User: The target is a DUF1573 domain-containing protein from Flavobacteriales.

Target sequence: MKKFILGIALGLAGIVSVSAQEFTFAEEFVNPDTNDVVIDYGTIENGADGQRTFVFTNTGAKPLVISRVQTSCGCTTPEYSKEPVLPGAEGKIVVKYDTKRTGPFQKSITVYSNAEEAGRKVLKIKGTIKS

Starting binder sequence: EEEESEKEIKEFLKKVKEEYKEENGKYEEIEIIFDFENKYALVNGKKYSYPFDLNYKFFFVVDDADYDMEDGKLKIIFRKKR

This is the structural model for those sequences.
């Protein structure tokens, strides 16, 4: 009598975790070495467009709700998905850095939601503004 | 050179964070403002001098800190995780 194929499938399924809600950011934002979610502005001109958009998909099984986005000085969040992001749907978080602030920068953006274990997901922006 | 400056910065930041933790215990946030012209840093307002030349062009990017330039000085903020 053969073992159930289901037992083998469960072993493989154990490698793939499906959360109730899950941020899956576009590959272009994910550093493959660190798994950090980051947008690098590179070196850009003073006063250049400081707006960048993080795009993600809710790869979880239940609606994802962003309750708050917290940023530090010199950075604002003009827009983020206010409505529940349904399973498989796309959401966005728009950040704007004040590009009149010359020199190097790195800023954390904390996204509060019902998705993460601690209810928080940290995004980063970095770059250098020419003087 | 750049590698030496990076090592010096890392060692200084490590020392400052450890000394702050030992003196104050738990912290929510450590703000460090580098005055490269005068070779000192303010760590939550307390002055720490260093004997080597640094400038922001060679500064190592630290993943666990926010930073930018303010009034010609490099401001770094370390926050406690969790």
């Amino acid at each position: 009598m053969k073992k159930f194929i289901l037992g083998i499938a469960l072993g493989l399924a154990g490698i793939v975790s499906v959360s109730a809600q899950e941020f899956t950011f576009a590959e272009e934002f994910v550093n493959p070495d660190t798994n950090d979610v980051v947008i690098d502005y590179g070196t850009i001109e003073n006063g250049a467009d400081g707006q960048r958009t993080f795009v993600f998909t809710n790869t979880g099984a239940k609606p994802l709700v962003i309750s708050r986005v917290q940023t530090s000085c010199g950075c604002t969040t003009p827009e983020y998905s206010k409505e529940p992001v349904l399973p498989g749907a796309e959401g966005k978080i728009v950040v704007k850095y004040d590009t009149k602030r010359t020199g190097p920068f790195q800023k954390s953006i904390t996204v509060y939601s019902n998705a993460e274990e601690a209810g928080r997901k940290v995004l980063k922006i970095k770059g250098t503004i020419k003087s | 050179e750049e590698e030496e400056s990076e090592k010096e910065i890392k060692e200084f930041l490590k020392k400052v964070k450890e000394e702050y933790k030992e003196e104050n215990g738990k912290y929510e946030e450590i703000e460090i403002i580098f005055d490269f012209e005068n070779k000192y840093a303010l760590v939550n307002g307390k002055k720490y001098s260093y004997p080597f030349d640094l400038n922001y062009k060679f500064f190592f990017v630290v993943d666990d800190a926010d930073y930018d330039m303010e009034d010609g000085k490099l401001k770094i903020i370390f926050r406690k995780k969790r």

Expert: All structures and outcomes here come from computational prediction, and none from a laboratory measurement.

User: I'm tempted to skip a variant with the binder edits F59L, V62L and I76V. F59 and I76 have no steady target contact, and the V62 backbone hydrogen-bonds to the target's Q106. Would I miss a better binder?

Expert: Yes, it is predicted to bind better, so it becomes the parent, the design that further edits build on. L59, in the second helix, rests against the target's P104, L62 keeps the backbone bond, and V76 stays off the target. The new nonpolar contact may help, though the edits aren't tested separately.

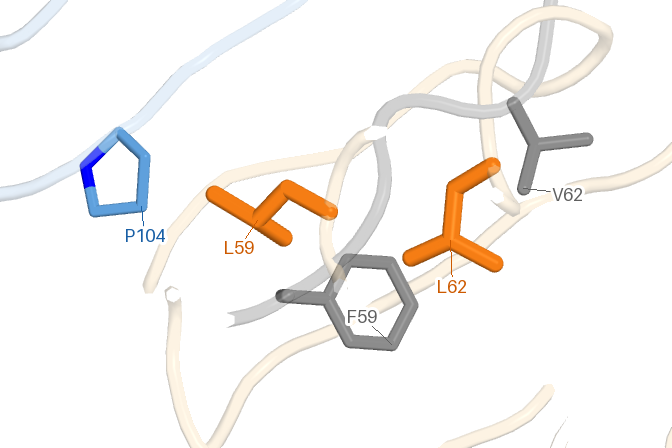
V62L and F59L near the target's P104, with old side chains gray, new ones orange and target residues blue. Here and below, any dashes link polar atoms that lie close in one sampled model; the description keeps to bonds found in a majority of the models.

User: Predict the consequence of S5E with V76I. Neither S5, in the first helix, nor V76, in a strand, steadily touches the target.

Expert: Probably weaker engagement, so the parent stays. Neither new residue reaches the target. The binder's D63 is no longer close to the target's like-charged D36, which should if anything help, so the contacts don't explain the decline.

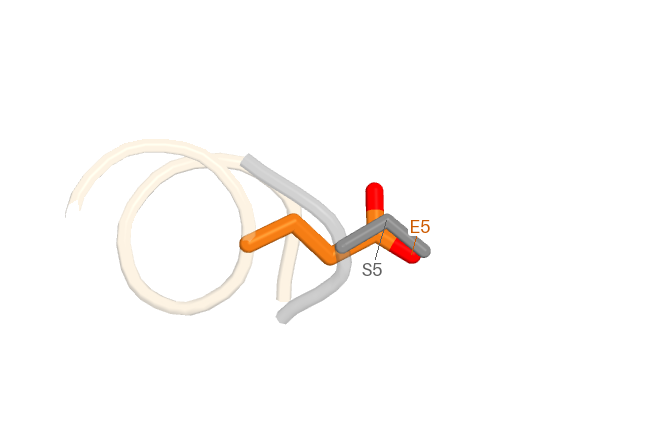
S5E, with no target residue near enough to draw.

User: Tell me what L59W with M69V does to affinity. L59 touches the target's P104, and M69, in the binder's interface strand, lies against G103 and P104.

Expert: It lowers predicted affinity, and neither edit is kept. Both new residues touch P104, but V69 misses G103, and the binder's D63 again sits away from the target's D36. Valine may be too short here, or tryptophan too bulky.

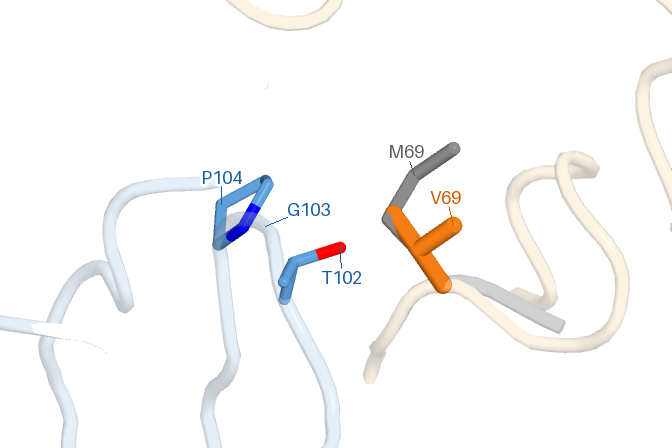
M69V beside the target's T102, G103 and P104.

User: Hypothetically, would L59D alone make binding worse or better? It replaces the leucine resting on the target's P104.

Expert: Far worse in the prediction, so L59 stays. D59 only grazes the target's T128. The binder's Y56 loses P104, its D66 no longer nestles against S108, and its D63 leaves the vicinity of D36. A carboxylate probably suits the nonpolar proline ring poorly, unsettling the wider interface.

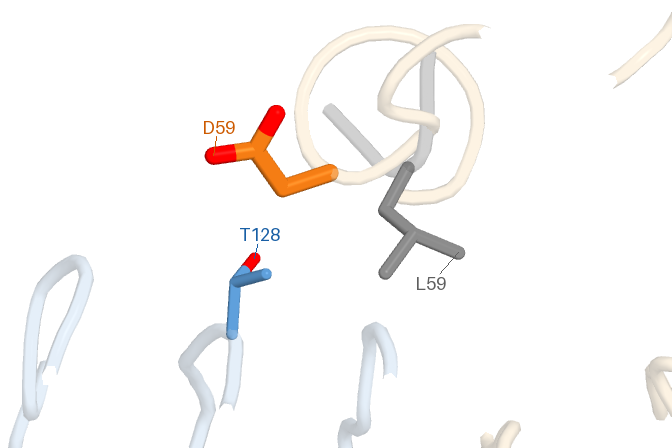
L59D and the target's T128, with the old binder laid onto the new pose.

User: I wonder whether Y56F, V61I and R82Q make a weaker binder. Y56, in the second helix, touches the target's P104, while V61 and the terminal R82 have no steady target contact.

Expert: Not weaker; it is predicted to be stronger and becomes the parent. F56 still meets P104, I61 stays off the target, and Q82 brushes the target's R120. Shedding a hydroxyl near proline could help, as could removing a positive charge near arginine, but their shares are unknown.

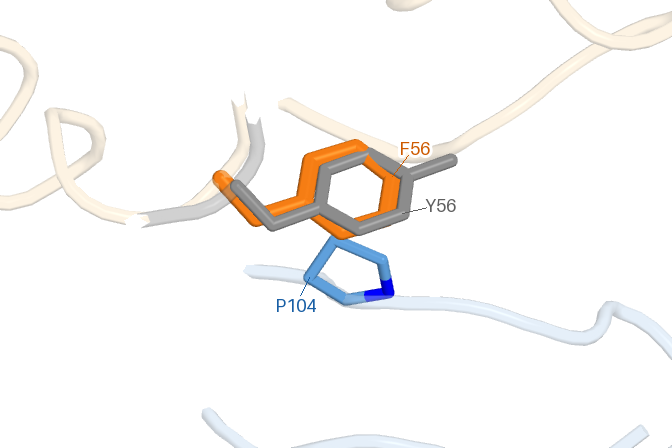
Y56F next to the target's P104.

User: Would dropping A65V with Y67W cost me a better binder? The backbone of A65, in a loop, hydrogen-bonds to the target's Q106. Y67 pairs its backbone with Q106 and lies against P104, F105 and Q106.

Expert: No, drop it; predicted binding declines sharply. The variant has no reliable placement on the target, so there are no new contacts to read. Either larger side chain might crowd the stretch where the two backbones meet.

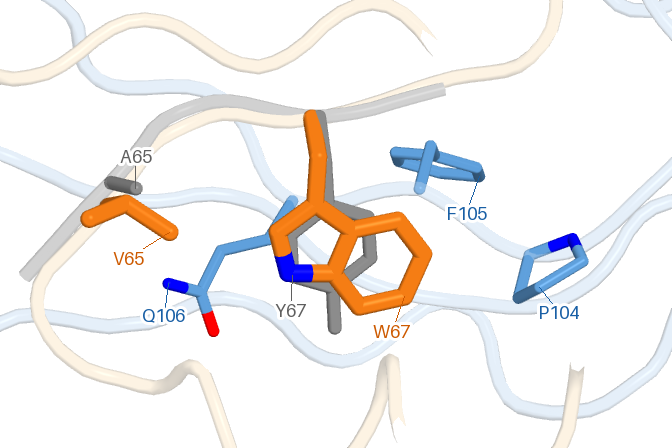
Y67W and A65V with the target's P104, F105 and Q106.

User: What do you predict for L59N, D66R and Y67V? L59 touches the target's P104, and Y67 lies along P104 to Q106. D66 hydrogen-bonds to S72 and S108, including the S108 backbone, and sits against K107 and S108.

Expert: Probably much weaker engagement, and the parent stands. No convincing bound arrangement emerges. Arginine cannot accept hydrogen bonds as aspartate does and would bring positive charge near the target's K107, but losing the leucine or the aromatic ring could matter as much.

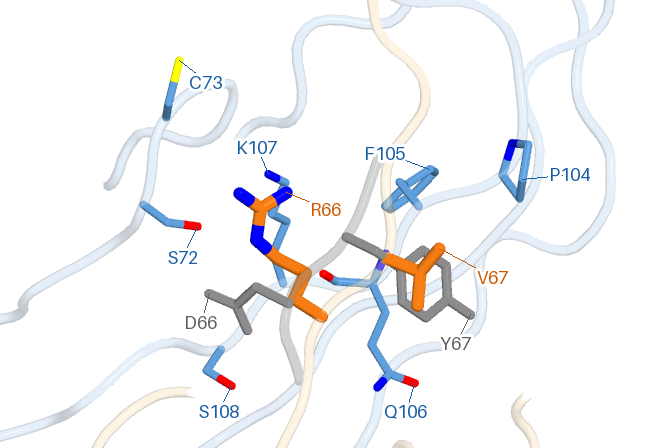
D66R and Y67V laid onto the parent's pose, near the target's S72, C73 and P104 to S108.

User: What do A65S and D68N do to affinity? The A65 backbone bonds to the target's Q106. D68, in the interface strand, forms salt bridges with R101 and K107 and touches F105 and K107.

Expert: They leave predicted affinity about unchanged, and the parent is retained. S65 keeps the backbone bond. N68 gives up the salt bridges but hydrogen-bonds to K107 and still touches it and F105. A similarly sized polar group seems able to stand in for the charge, at least alongside S65.

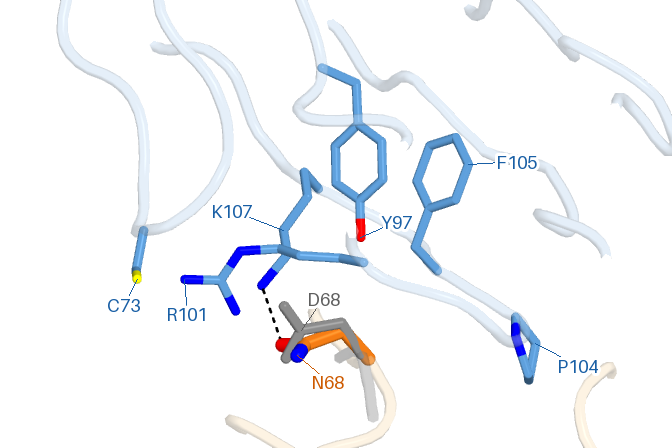
D68N among the target's Y97, R101, F105 and K107.

User: Would D68L by itself be worse or better? It replaces that same aspartate bridging the target's R101 and K107.

Expert: Worse, by prediction, so D68 stays. L68 leans on R101 and K107, without salt bridges or the F105 contact. Leucine is close to asparagine in size but cannot hydrogen-bond through its side chain, which suggests that these basic residues want a polar partner.

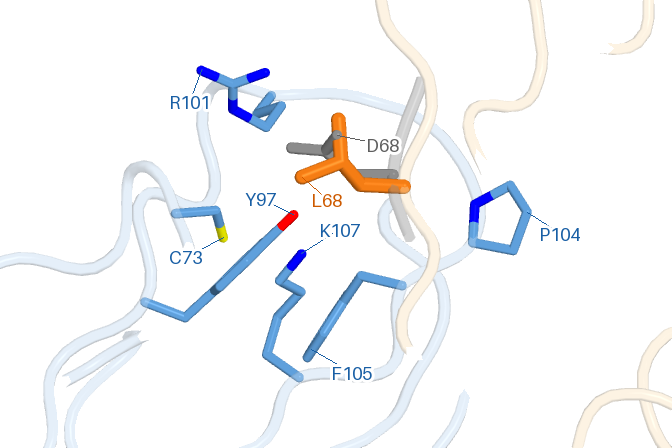
D68L among the target's Y97, R101, F105 and K107.

User: Do K21F and D63N weaken the binder? K21, in the first helix, has no steady target contact. D63, in a loop, makes backbone hydrogen bonds to the target's Q106 and K124 and a salt bridge with K124, and sits near D36.

Expert: No, the model has it binding more strongly, and this is the new parent. F21 stays off the target. N63 keeps the backbone bonds, losing both the salt bridge and the like-charge pairing with D36. Relieving that repulsion may help, though earlier variants that eased it still declined, and K21F could contribute.

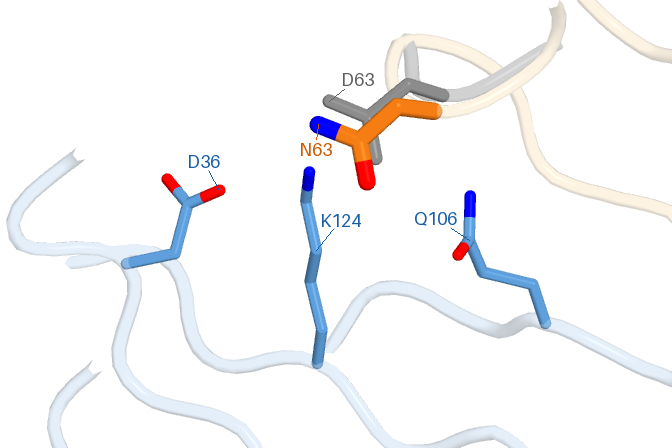
D63N with the target's D36, Q106 and K124.

User: I'm inclined to leave out F56L, L59I and N63I. F56 and L59 touch the target's P104, and N63 makes backbone bonds to Q106 and K124. Would I be overlooking a better binder?

Expert: No, leave it out; binding is expected to decline. L56 and I59 still touch P104, and I63 keeps the backbone bonds, so the contacts offer no clear explanation. The fit around the proline may be poorer, or isoleucine may suit the polar surroundings of position 63 less well.

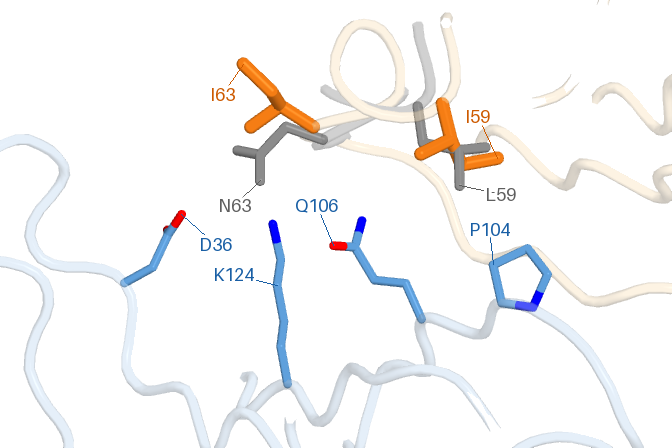
N63I and L59I with the target's D36, P104, Q106 and K124.

User: Predict the effect of N63R, A65L and D68L. N63 and A65 make backbone bonds to the target's Q106, N63 also to K124, and D68 bridges R101 and K107.

Expert: Probably far weaker engagement, so none is carried forward. R63 and L65 still bond to Q106, but the K124 bond is gone, and L68 touches C75, F105 and K107 without salt bridges. The binder's M69 gains backbone pairing with P104, while its F56 loses P104 and its L62 loses Q106. The binder appears to shift, and since D68L alone costs less, the loop edits probably add to the damage.

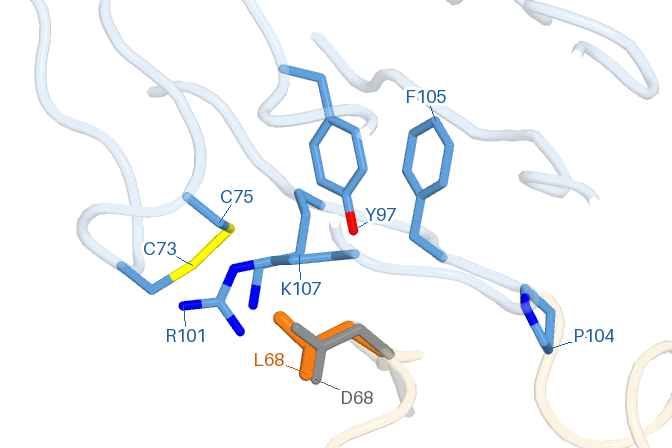
D68L near the target's C75, R101, F105 and K107.

User: Tell me how Y67E affects affinity. Y67 lies over the target's P104, F105 and Q106, with its backbone paired to Q106.

Expert: It lowers predicted affinity greatly, and Y67 is retained. The model cannot settle on a bound position. Glutamate could in principle make the same backbone bonds, so the tyrosine side chain seems important. With the tryptophan and valine variants also faring badly, its particular shape may count, though those carry other edits.

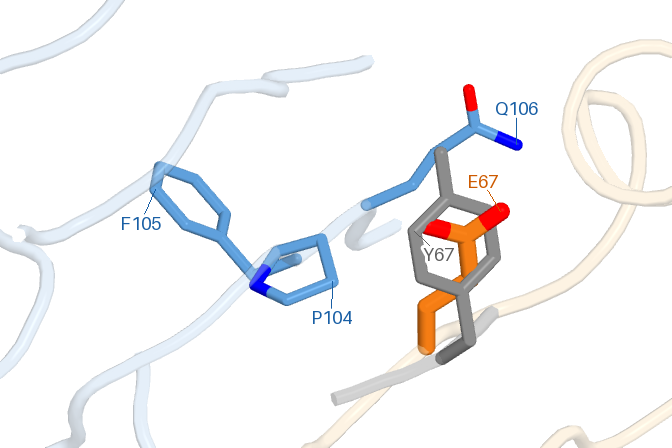
Y67E laid onto the parent's pose, against the target's P104, F105 and Q106.

User: Suppose I make F56R and D66I: worse or better? F56 touches the target's P104, while D66 sits against K107 and hydrogen-bonds to the side chain and backbone of S108.

Expert: Much worse in the model, with no dependable complex, so the parent is unchanged. Isoleucine cannot make the aspartate's side-chain hydrogen bonds, and arginine puts a charge at a nonpolar contact. Either could be responsible.

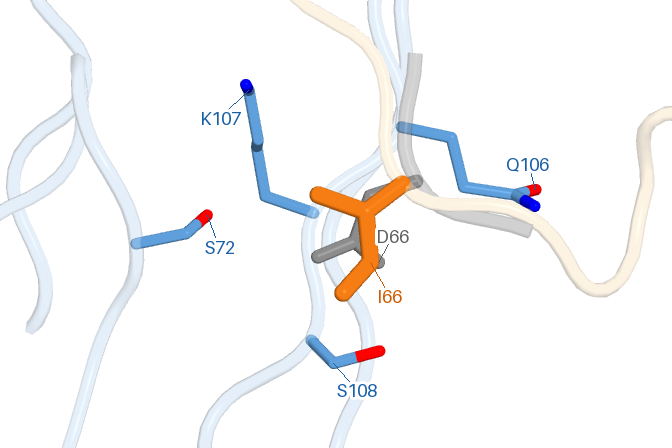
D66I laid onto the parent's pose, near the target's S72, Q106, K107 and S108.

User: Might N63W, D66Y and M69E give a weaker binder? N63 makes backbone bonds to the target's Q106 and K124, D66 hydrogen-bonds to S108, and M69 covers G103 and P104.

Expert: Yes, a far weaker one is predicted, and it is set aside. Its position on the target is uncertain. Large rings replace small polar groups and a charge replaces methionine, so crowding and lost nonpolar contact are both plausible.

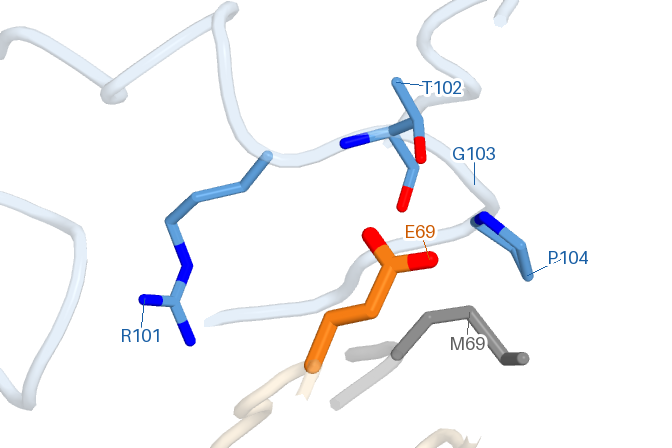
M69E laid onto the parent's pose, beside the target's R101 to P104.

User: If I pass over L62I, D66N and E70L, do I miss a better binder? The L62 backbone bonds to the target's Q106, D66 engages K107 and S108, and E70 only grazes R101.

Expert: No, pass over it; computed binding falls steeply, with no trustworthy docking. Asparagine keeps aspartate's shape, so the charge at 66 may matter. But the edits also remove an acid near the target's R101 and put a beta-branched residue in the helix, so the cause remains open.

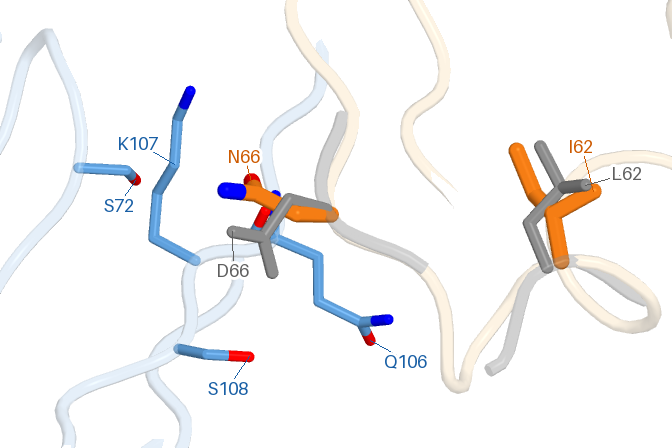
D66N and L62I laid onto the parent's pose, near the target's S72, Q106, K107 and S108.

User: What consequence do you expect from L54F? L54 is in a binder loop and has no steady target contact.

Expert: Probably stronger engagement, and this variant becomes the parent. F54 doesn't contact the target either, so the interface doesn't explain the gain. The ring might steady the binder near the helix carrying F56 and L59, but that is conjecture.

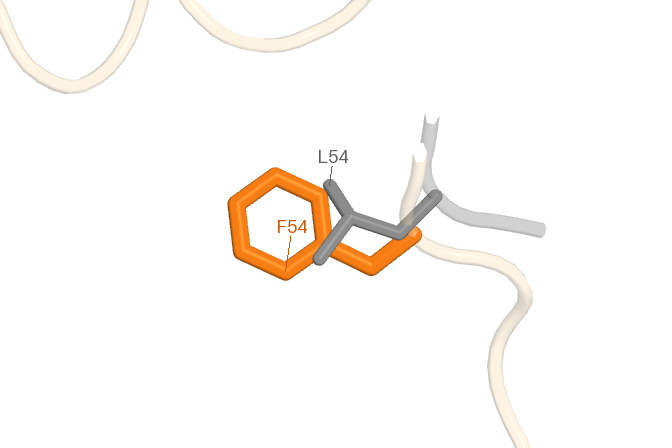
L54F, with no target residue close enough to show.

User: What happens to affinity with L59Y, D66N and D68G? L59 touches the target's P104, D66 hydrogen-bonds to S72 and S108, and D68 bridges R101 and K107.

Expert: Predicted affinity drops sharply, and the parent stays. No credible binding mode is found. The strand loses its acids facing the target's basic patch, glycine may loosen it, and tyrosine may fit poorly at 59. No single edit can be blamed.

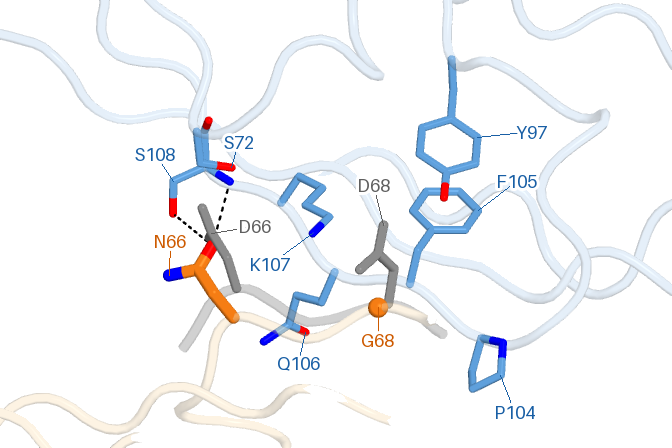
D66N and D68G near the target's S72, Y97 and P104 to S108.

User: Which design is best overall?

Expert: The L54F variant, which is predicted to bind far better than the starting design and has a confidently modelled interface. It carries K21F, L54F, Y56F, F59L, V61I, V62L, D63N, I76V and R82Q.

Final binder sequence: EEEESEKEIKEFLKKVKEEYFEENGKYEEIEIIFDFENKYALVNGKKYSYPFDFNFKFLFILNDADYDMEDGKLKVIFRKKQ

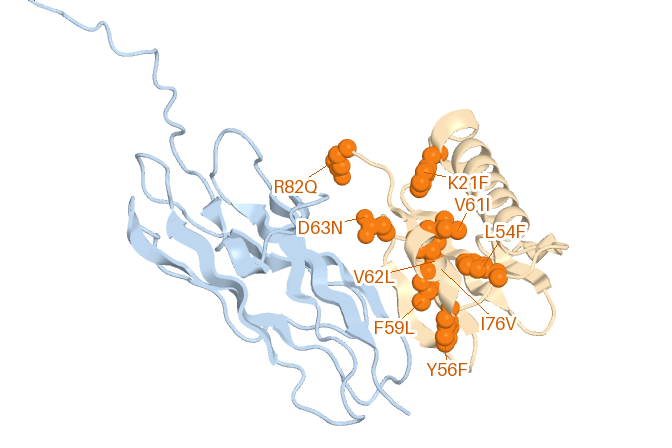
The final complex, with the target pale blue, the binder pale orange and side chains that differ from the start as orange spheres.

User: What does this target want from a binder?

Expert: The predictions favor a strand paired with the target at Q106, supported by backbone hydrogen bonds from binder positions 62, 63 and 65. Around the target's P104 they favor nonpolar side chains: the binder's F56, L59 and M69, with Y67 extending across F105 and Q106.

The binder's D66 serves the target's S72 and S108. Every variant replacing it fares far worse, though always with other edits present. Binder position 68 needs a polar partner for the target's R101 and K107, with aspartate favored and asparagine apparently tolerated. The best design also has a neutral N63 near the target's D36, a Q82 touching R120, and F54, which helps without touching the target.

The clearest things to avoid are an acid at binder position 59 or 67 and leucine at 68. Combined edits also suggest caution with bulky residues at 63 and 65 and charges at 56 and 69.